User: The target is a DUF4232 domain-containing protein from Actinomycetes; DUF marks a domain of unknown function. The binder is a 71-residue minibinder.
Target sequence: MRTLPIAVTALAATLTLTLTACGGDDDGSGGDKKTGGEKKTSSSTACPADKLSQEVVASEAPAAGDTGTVSVTLTNGSGADCTLKGFPTVELNAGTTSWAVAPEKSAEPEKLTVKQDETAGFTITYVRGPAGDAEKGAAATTVKCELPGADGELSFAWKYGEVALKSASKPDASVTPLQRTGD
Starting binder sequence: SKLRRQLYNIQRNFIRFQRYMRRQLRRMIKKYRKDPSKKNLQKIRELIKYYRRIYRNFQRNIRYLQRLIQQ

The two are predicted to dock like this:
């Protein structure tokens, strides 16, 4: 009985270890120094959101109290290398009501260079809330995502059930930083 | 089929999630080796709890889809 098909290569590791760090910023904070004179100019190659095609795949929580995931894969179709960094800003919406999804506290963000046709992504993790109970479950219908450093906004329908509420403004959900998907 | 495509997509994203978690765990272990504080150990424990929860969700849904396809 196989619970995990391993047909997708484990060697598709576009490693964070691939010394991208040794190419520019070995100490990881070289860009944070506010040295006078020769300021490091910001990259003008931030990924334009309208040139990122999205694929949304959920591993949906089956019942209230269960955990589910919504994985968003972004393909760079801009024609050039571009950069993504940090956590997306994620907002669940239902009419005029919205709920901000917090960054996953255990994760550390990284800066990515995404080549033409390469992919990056992020995952929203949520706890399913009860249907028909607006105090305990947000009946979200859409999601809006802003990518830091990129122009524009992504959105998709939320079709994955109610999201449990820790309080009126705090969904029991979190979002990972942008990460390489490696394919 | 629609079910087979759904299974393929979830399995692919499960592998991507495992790679992501391995990278995060390696980074946190490296940070802990340099600074073995209770705070850094707690972050590793929280990361492992998060990973196990999502791992179970993926496995459950993969098994469910496999059963539906076999019908």
């Amino acid at each position: 009985m196989r619970t995990l098909p391993i047909a997708v290569t484990a060697l598709a590791a576009t490693l964070t270890l691939t010394l991208t760090a040794c190419g520019g910023d070995d100490d990881g904070s070289g860009g944070d120094k506010k040295t006078g004179g020769e300021k490091k100019t910001s990259s003008s190659t931030a990924c334009p959101a309208d040139k990122l095609s999205q694929e949304v795949v959920a591993s949906e929580a089956p019942a209230a109290g269960d955990t589910g995931t919504v994985s968003v894969t972004l393909t760079n179709g801009s024609g050039a290398d571009c950069t993504l960094k940090g956590f997306p800003t994620v907002e669940l919406n239902a009419g005029t009501t919205s709920w901000a999804v917090a960054p996953e506290k255990s994760a550390e963000p990284e800066k990515l260079t995404v080549k033409q046709d390469e992919t990056a992504g992020f995952t929203i993790t949520y706890v399913r809330g009860p249907a028909g109970d607006a105090e305990k479950g947000a009946a979200a219908t859409t999601v809006k995502c802003e990518l830091p450093g990129a122009d524009g906004e992504l959105s998709f329908a939320w079709k994955y059930g109610e999201v449990a509420l820790k309080s009126a403004s705090k969904p029991d959900a979190s979002v990972t930083p942008l990460q390489r998907t490696g394919d | 089929s629609k079910l087979r495509r759904q299974l393929y997509n979830i399995q692919r994203n499960f592998i991507r999630f495992q790679r992501y978690m391995r990278r995060q765990l390696r980074r946190m272990i490296k940070k802990y080796r340099k600074d073995p504080s209770k705070k850094n150990l707690q972050k590793i424990r929280e990361l492992i709890k998060y990973y196990r929860r999502i791992y179970r969700n993926f496995q459950r849904n993969i098994r469910y889809l496999q059963r539906l396809i076999q019908q």
What does the site look like?

Model: It is mostly strand and loop, with small and polar residues such as Ser59, Thr67, Ser71 and Thr125, a greasy spot at Val57, and acidic residues at Glu55, Glu104, Glu108, Glu110 and Asp183. Two binder helices cover it. On helix 1, Arg12 pairs with Glu55, Arg16 with Asp183, Arg27 with Glu110 and Lys31 with Glu108, while Tyr20 packs on Thr176, Pro177 and Gln179. On helix 2, Tyr50 and Ile54 pack on Thr125, and Asn57 hydrogen-bonds to Ser59 and to the backbone of Thr67. All of this is computed: the structures are models, the outcomes are predictions, and no binding has been measured.

User: Would Asn9→Ile with Arg26→Glu, both on helix 1, strengthen how the binder grips the target?

Model: No, it is predicted to weaken the grip by a large margin, so the starting design stays the running best. Ile9 still packs on the target's Val57, as Asn9 did, and residue 26 has no steady contact before or after. The pose shifts, though, and Arg16 loses its packing on Thr181 while Asn57 loses a hydrogen bond to the backbone of Ser59. Putting a negative charge on a helix that faces several acidic target residues may be part of the cost, but the two mutations can't be separated.

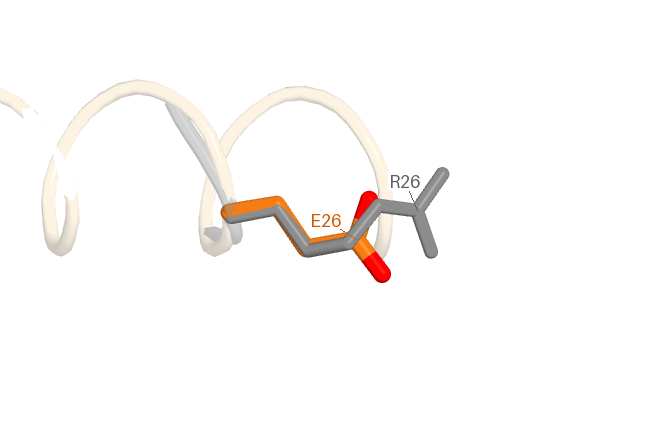
Close-up of Arg26→Glu, with the old side chain gray, the new one orange and the target blue; no target residue is close enough to be drawn. Each close-up shows one of several predicted models, with close polar atoms joined by dashes; the discussion ignores those that don't recur across predictions.

User: When you have a moment, I would like to know how the Ile44→Leu variant compares with the running best in its affinity for the target.

Model: It falls short in predicted affinity, and the running best is unchanged. Residue 44, on helix 2, has no steady target contact with either side chain. The pose shifts and Asn57 again loses its hydrogen bond to the backbone of Ser59. Leucine and isoleucine are equally greasy but differently branched, so a change in how the binder itself packs is possible; the contacts alone don't settle it.

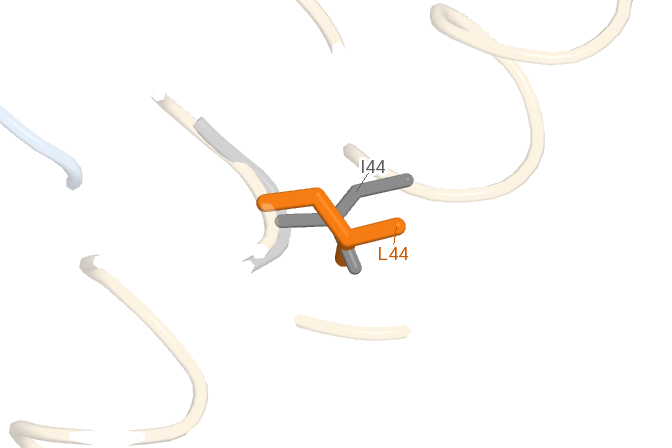
Close-up of Ile44→Leu on helix 2; no target residue is close enough to be drawn.

User: Does Arg60→Lys improve complementarity at the interface with the target?

Model: No, binding is predicted to worsen, and Arg60 stays. Arg60, on helix 2, packs on the target's Pro62. Lys60 gives that up for a salt bridge with Asp66, and Asn57 loses its hydrogen bond to the backbone of Ser59 as the pose shifts. The positive charge is kept, so the bulkier arginine head may simply suit this spot better.

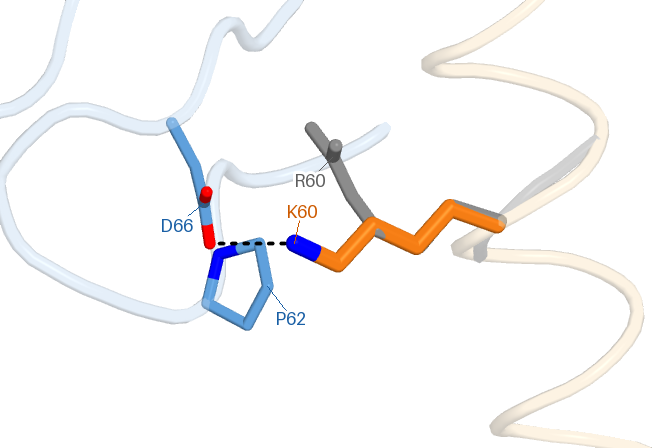
Close-up of Arg60→Lys with the target's Pro62 and Asp66.

User: Is this binder a worse binder after Phe14→Leu and Arg16→Tyr than the running best is?

Model: Yes, it is predicted to bind worse, so neither mutation is kept. Residue 14 has no steady target contact either way. Arg16 hydrogen-bonds to Thr73, packs on Thr181 and pairs with Asp183; Tyr16 only packs, on Thr181 and Gly182. Elsewhere, Arg23 loses its hydrogen bond to the backbone of Arg180. Tyrosine has no positive charge to offer Asp183, which probably matters, though Phe14→Leu may contribute too.

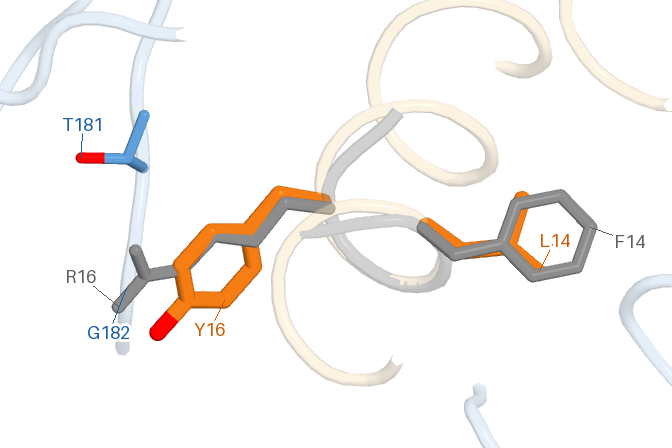
Close-up of Arg16→Tyr and Phe14→Leu with the target's Thr181 and Gly182.

User: Is the variant with Asn57→Gln and Gln59→His, both on helix 2, predicted to strengthen or weaken binding to the target?

Model: Predicted to weaken it, and by a lot; the running best stands. Asn57 hydrogen-bonds to Ser59 and to the backbone of Ser59 and Thr67. Gln57 has none of those bonds and merely packs on Asp66 and Thr67. Residue 59 has no steady contact in either form. The shifted pose gains a salt bridge from Lys43 to Glu108 and packing by Ile10 and Met28, but Arg16 loses Thr73 and Thr181. Glutamine carries the same amide on a longer side chain, so length may be what fails here.

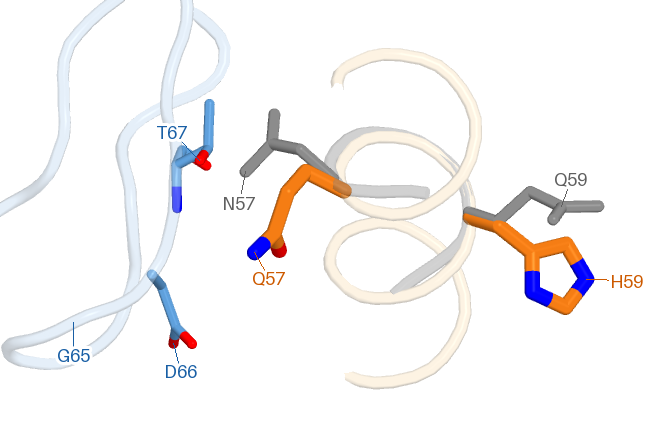
Close-up of Asn57→Gln and Gln59→His with the target's Gly65, Asp66 and Thr67.

User: Would Leu25→Phe, on helix 1, strengthen how the binder grips the target?

Model: Yes, it is predicted to strengthen binding, and this candidate becomes the running best. Leu25 has no steady target contact, whereas Phe25 packs on the target's Leu15. With the shift in pose, Asn57 also packs on Gly68. A larger greasy side chain meeting a leucine is a plausible source of the gain, and this is the only mutation made.

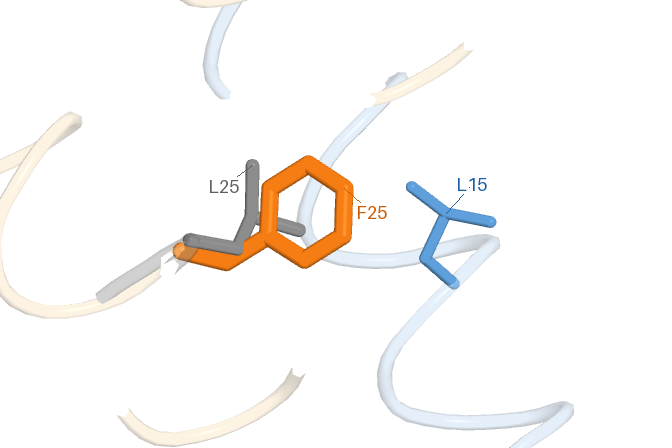
Close-up of Leu25→Phe with the target's Leu15.

User: How does the Arg16→Trp variant compare with the running best in its affinity for the target?

Model: It falls far short of it in predicted affinity, so Arg16 remains. In the present pose Arg16 hydrogen-bonds to Thr73 and to the backbone of Thr181, and packs on Thr181. Trp16 packs on Gln179 and Thr181 but makes neither hydrogen bond. The likely cost is polar contact that the tryptophan, in this setting, doesn't replace.

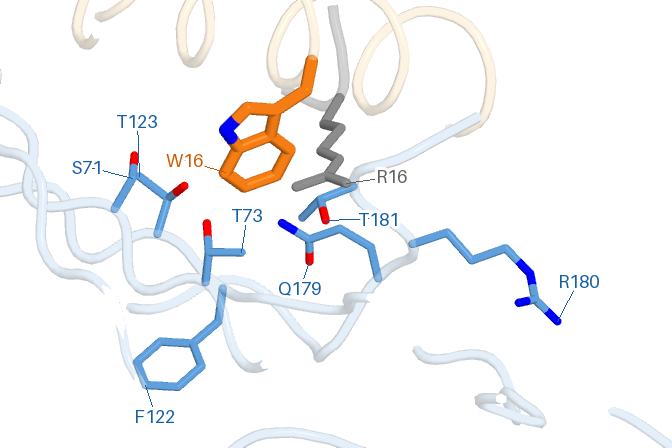
Close-up of Arg16→Trp with the target's Ser71, Thr73, Phe122, Thr123, Gln179, Arg180 and Thr181.

User: Does pairing Ile48→Gln with Phe58→Tyr, on helix 2, improve complementarity at the interface with the target?

Model: No, predicted binding is about unchanged, and the pair is not carried forward. Ile48 packs on the target's Leu11, while Gln48 makes only marginal contact with Thr9. Tyr58 packs on Ser59 just as Phe58 does, as expected when one aromatic ring replaces another. Asn13 trades packing on Ser71 for packing on Val57.

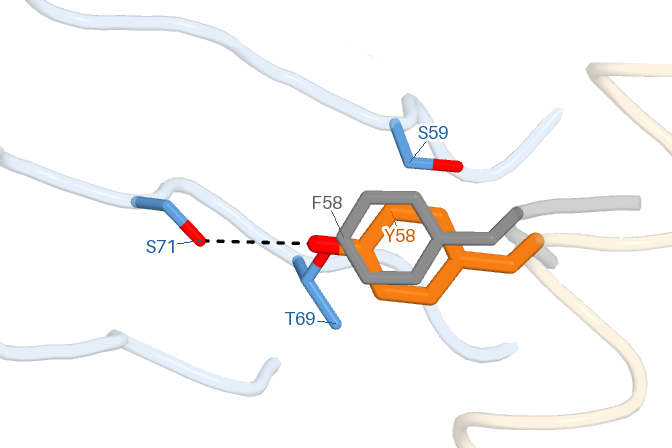
Close-up of Phe58→Tyr with the target's Ser59, Thr69 and Ser71.

User: Is this binder a worse binder after Asn9→Leu and Asn13→Gln, both on helix 1, than the running best is?

Model: No, it is predicted to bind better, and both mutations join the running best. Leu9 packs on Val57, as Asn9 did, and Gln13 reaches both Val57 and Ser71 where Asn13 packed on Ser71 alone. A greasy leucine against valine and a longer side chain at 13 both make sense, but the two arrive together, so neither can claim the gain.

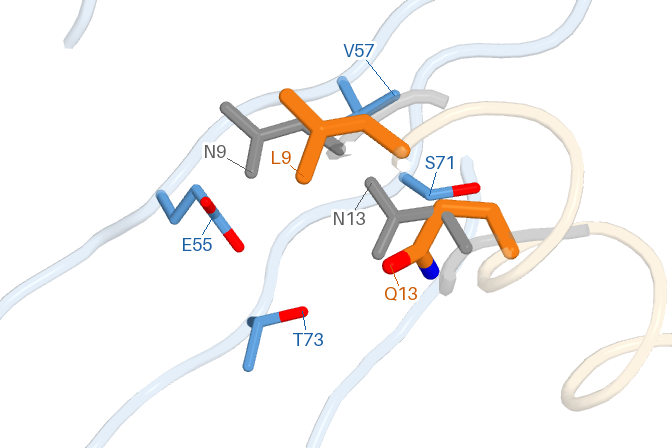
Close-up of Asn13→Gln and Asn9→Leu with the target's Glu55, Val57, Ser71 and Thr73.

User: Here are three helix 1 mutations at once: Ile15→Arg, Arg16→Trp and Arg27→Lys. Is the variant predicted to strengthen or weaken binding to the target?

Model: Predicted to strengthen it, so all three are carried forward in the new running best. Trp16 now packs on Thr73, Thr181, Gly182 and Asp183 and hydrogen-bonds to Asp183, while the Arg16 it replaces hydrogen-bonded to Thr73 and packed on Thr181. Arg15 comes only marginally near Asp183. Lys27 forms a salt bridge with Glu110, where Arg27 hydrogen-bonded to the backbone of Glu108. The same tryptophan did badly alone on an earlier background, so its surroundings seem to matter; which change helps is not isolated.

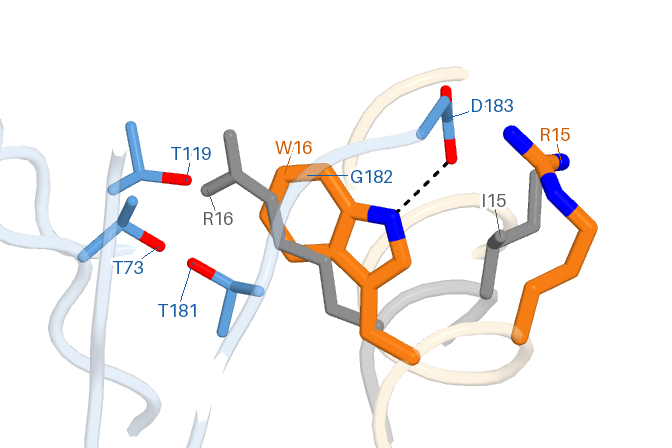
Close-up of Arg16→Trp and Ile15→Arg with the target's Thr73, Thr119, Thr181, Gly182 and Asp183.

User: Would Arg23→His, Lys31→Asn and Arg52→Ile together strengthen how the binder grips the target?

Model: No, predicted binding stays roughly where it was, and the running best is kept. Arg23's salt bridge with Glu110 becomes a hydrogen bond from His23, and Lys31's salt bridge with Glu108 becomes one from Asn31. Arg52, on helix 2, had only a marginal contact with Val8, and Ile52 has none. Hydrogen bonds may make up for the lost charge pairs here.

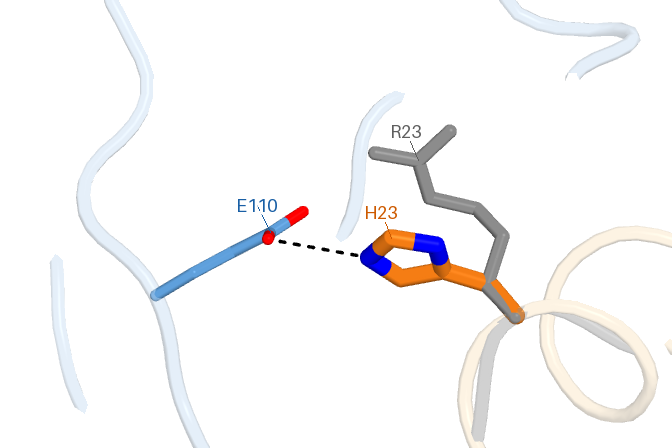
Close-up of Arg23→His with the target's Glu110.

User: How does the variant with Tyr20→Met, Tyr50→Lys and Phe58→Lys compare with the running best in its affinity for the target?

Model: It falls far short in predicted affinity, and none of the three is kept. Met20 holds Thr176 and Gln179 but loses Pro177. Lys50 gains a salt bridge with Glu104 and a hydrogen bond to Ser174, yet loses the tyrosine's hydrogen bond to Thr125. Lys58 hydrogen-bonds to Ser59 and Thr69 but no longer packs on Thr69. Trp16 also loses Gly182 and its hydrogen bond to Asp183, despite a new salt bridge from Arg5 to Glu55. Removing three aromatic rings at once is the likely problem, with no way to rank them.

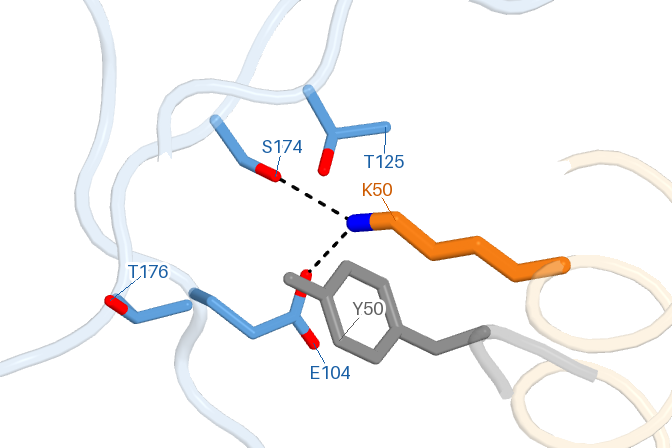
Close-up of Tyr50→Lys with the target's Glu104, Thr125, Ser174 and Thr176.

User: Does Tyr51→Arg, on helix 2, improve complementarity at the interface with the target?

Model: No, predicted binding is about unchanged, and Tyr51 stays. Neither side chain has a steady target contact, which fits the flat result. The pose shifts a little in its contacts, with Gln24 now packing on Glu108.

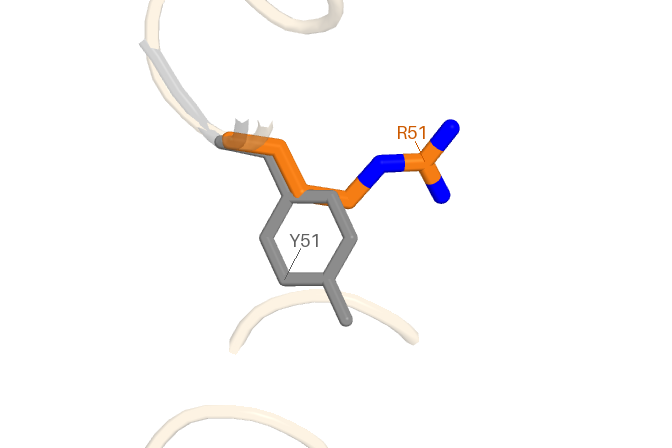
Close-up of Tyr51→Arg; no target residue is close enough to be drawn.

User: Is this binder a worse binder after Gln13→Tyr, Gln24→Arg and Leu47→Gln than the running best is?

Model: Yes, it is predicted to bind far worse, so the running best holds. Tyr13 adds hydrogen bonds to Glu55 and Thr73, and Arg24 gains a salt bridge with Glu104, so the local picture looks richer. Against that, Gln47 loses the leucine's packing on Ser106, Trp16 loses Gly182 and its hydrogen bond to Asp183, and Lys31 loses its salt bridge with Glu108. Tyrosine's bulk at 13 may disturb its neighbors, but the contacts don't fully explain so large a drop.

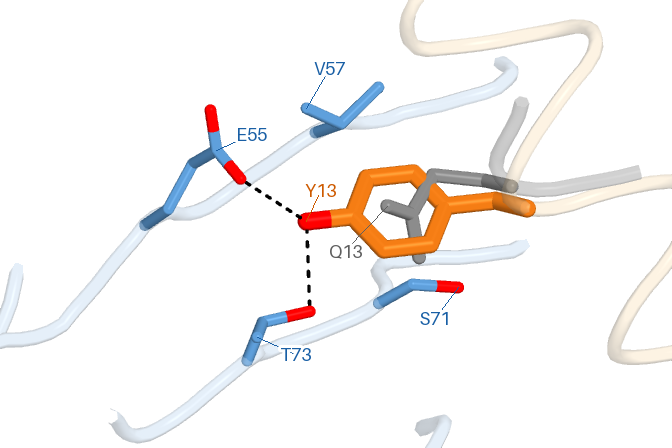
Close-up of Gln13→Tyr with the target's Glu55, Val57, Ser71 and Thr73.

User: Is the variant with Arg12→Tyr and Met28→Phe, both on helix 1, predicted to strengthen or weaken binding to the target?

Model: Predicted to weaken it, by a large margin; neither mutation is kept. Arg12 forms a salt bridge with Glu55, while Tyr12 makes only marginal contact with Thr181 and Gly182. Phe28 packs on Ser106, where Met28 had just a marginal contact. Trp16 loses its hydrogen bond to Asp183, though Gln13 gains one to Thr73. Losing the positive charge opposite Glu55 is the likeliest cost, with Met28→Phe a possible contributor.

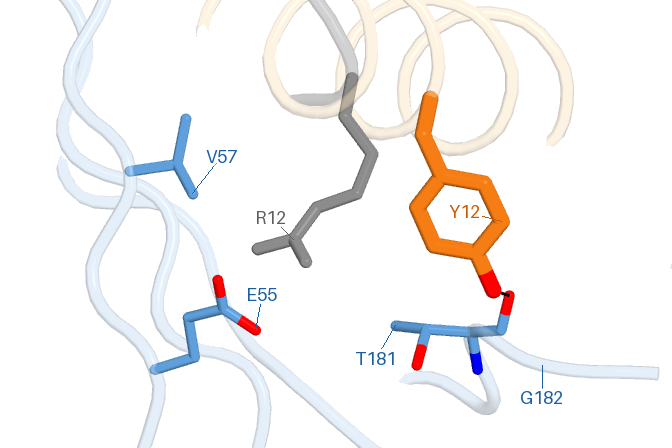
Close-up of Arg12→Tyr with the target's Glu55, Val57, Thr181 and Gly182.

User: Which design comes out best overall?

Model: The one carrying Leu25→Phe, Asn9→Leu, Asn13→Gln, Ile15→Arg, Arg16→Trp and Arg27→Lys, which is predicted to bind far better than the starting design.
Best design sequence: SKLRRQLYLIQRQFRWFQRYMRRQFRKMIKKYRKDPSKKNLQKIRELIKYYRRIYRNFQRNIRYLQRLIQQ

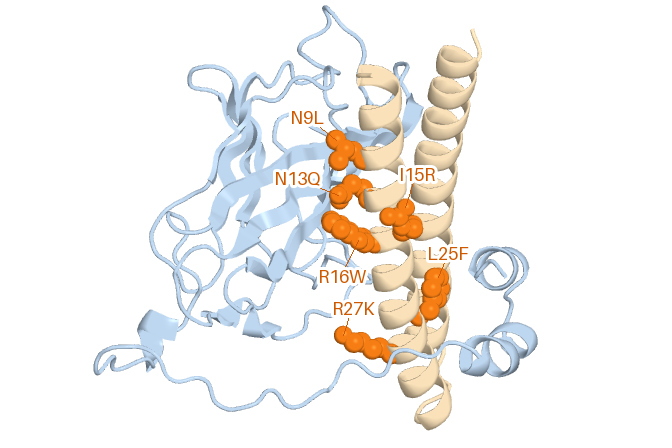
The whole complex, with the target pale blue, the binder pale orange and the side chains that differ from the start shown as orange spheres.

User: So what does this target want from a binder?

Model: The predictions favor a positive charge at 12 for Glu55, and an asparagine at 57 for Ser59 and Thr67; the variants that changed them did far worse, though each carried a second mutation. Arginine is favored over lysine at 60, and phenylalanine over leucine at 25, each tested alone. Leucine at 9 with glutamine at 13 is favored as a pair.

Aromatic rings at 20, 50 and 58 look worth keeping as a group, and tyrosine seems to serve as well as phenylalanine at 58. Leucine at 47 packs on Ser106, but its value was never isolated. Tryptophan at 16 is favored only alongside the later helix 1 changes. Positive residues at 23, 27 and 31 suit the glutamates at 108 and 110, yet histidine at 23 and asparagine at 31 appear tolerated.

What to avoid is judging a mutation by its own new contacts. Several candidates gained salt bridges or hydrogen bonds and were still predicted to bind worse, often as contacts elsewhere were lost. Positions that never touch the target deserve care too: Ile44→Leu was predicted to hurt, while Tyr51→Arg made little difference.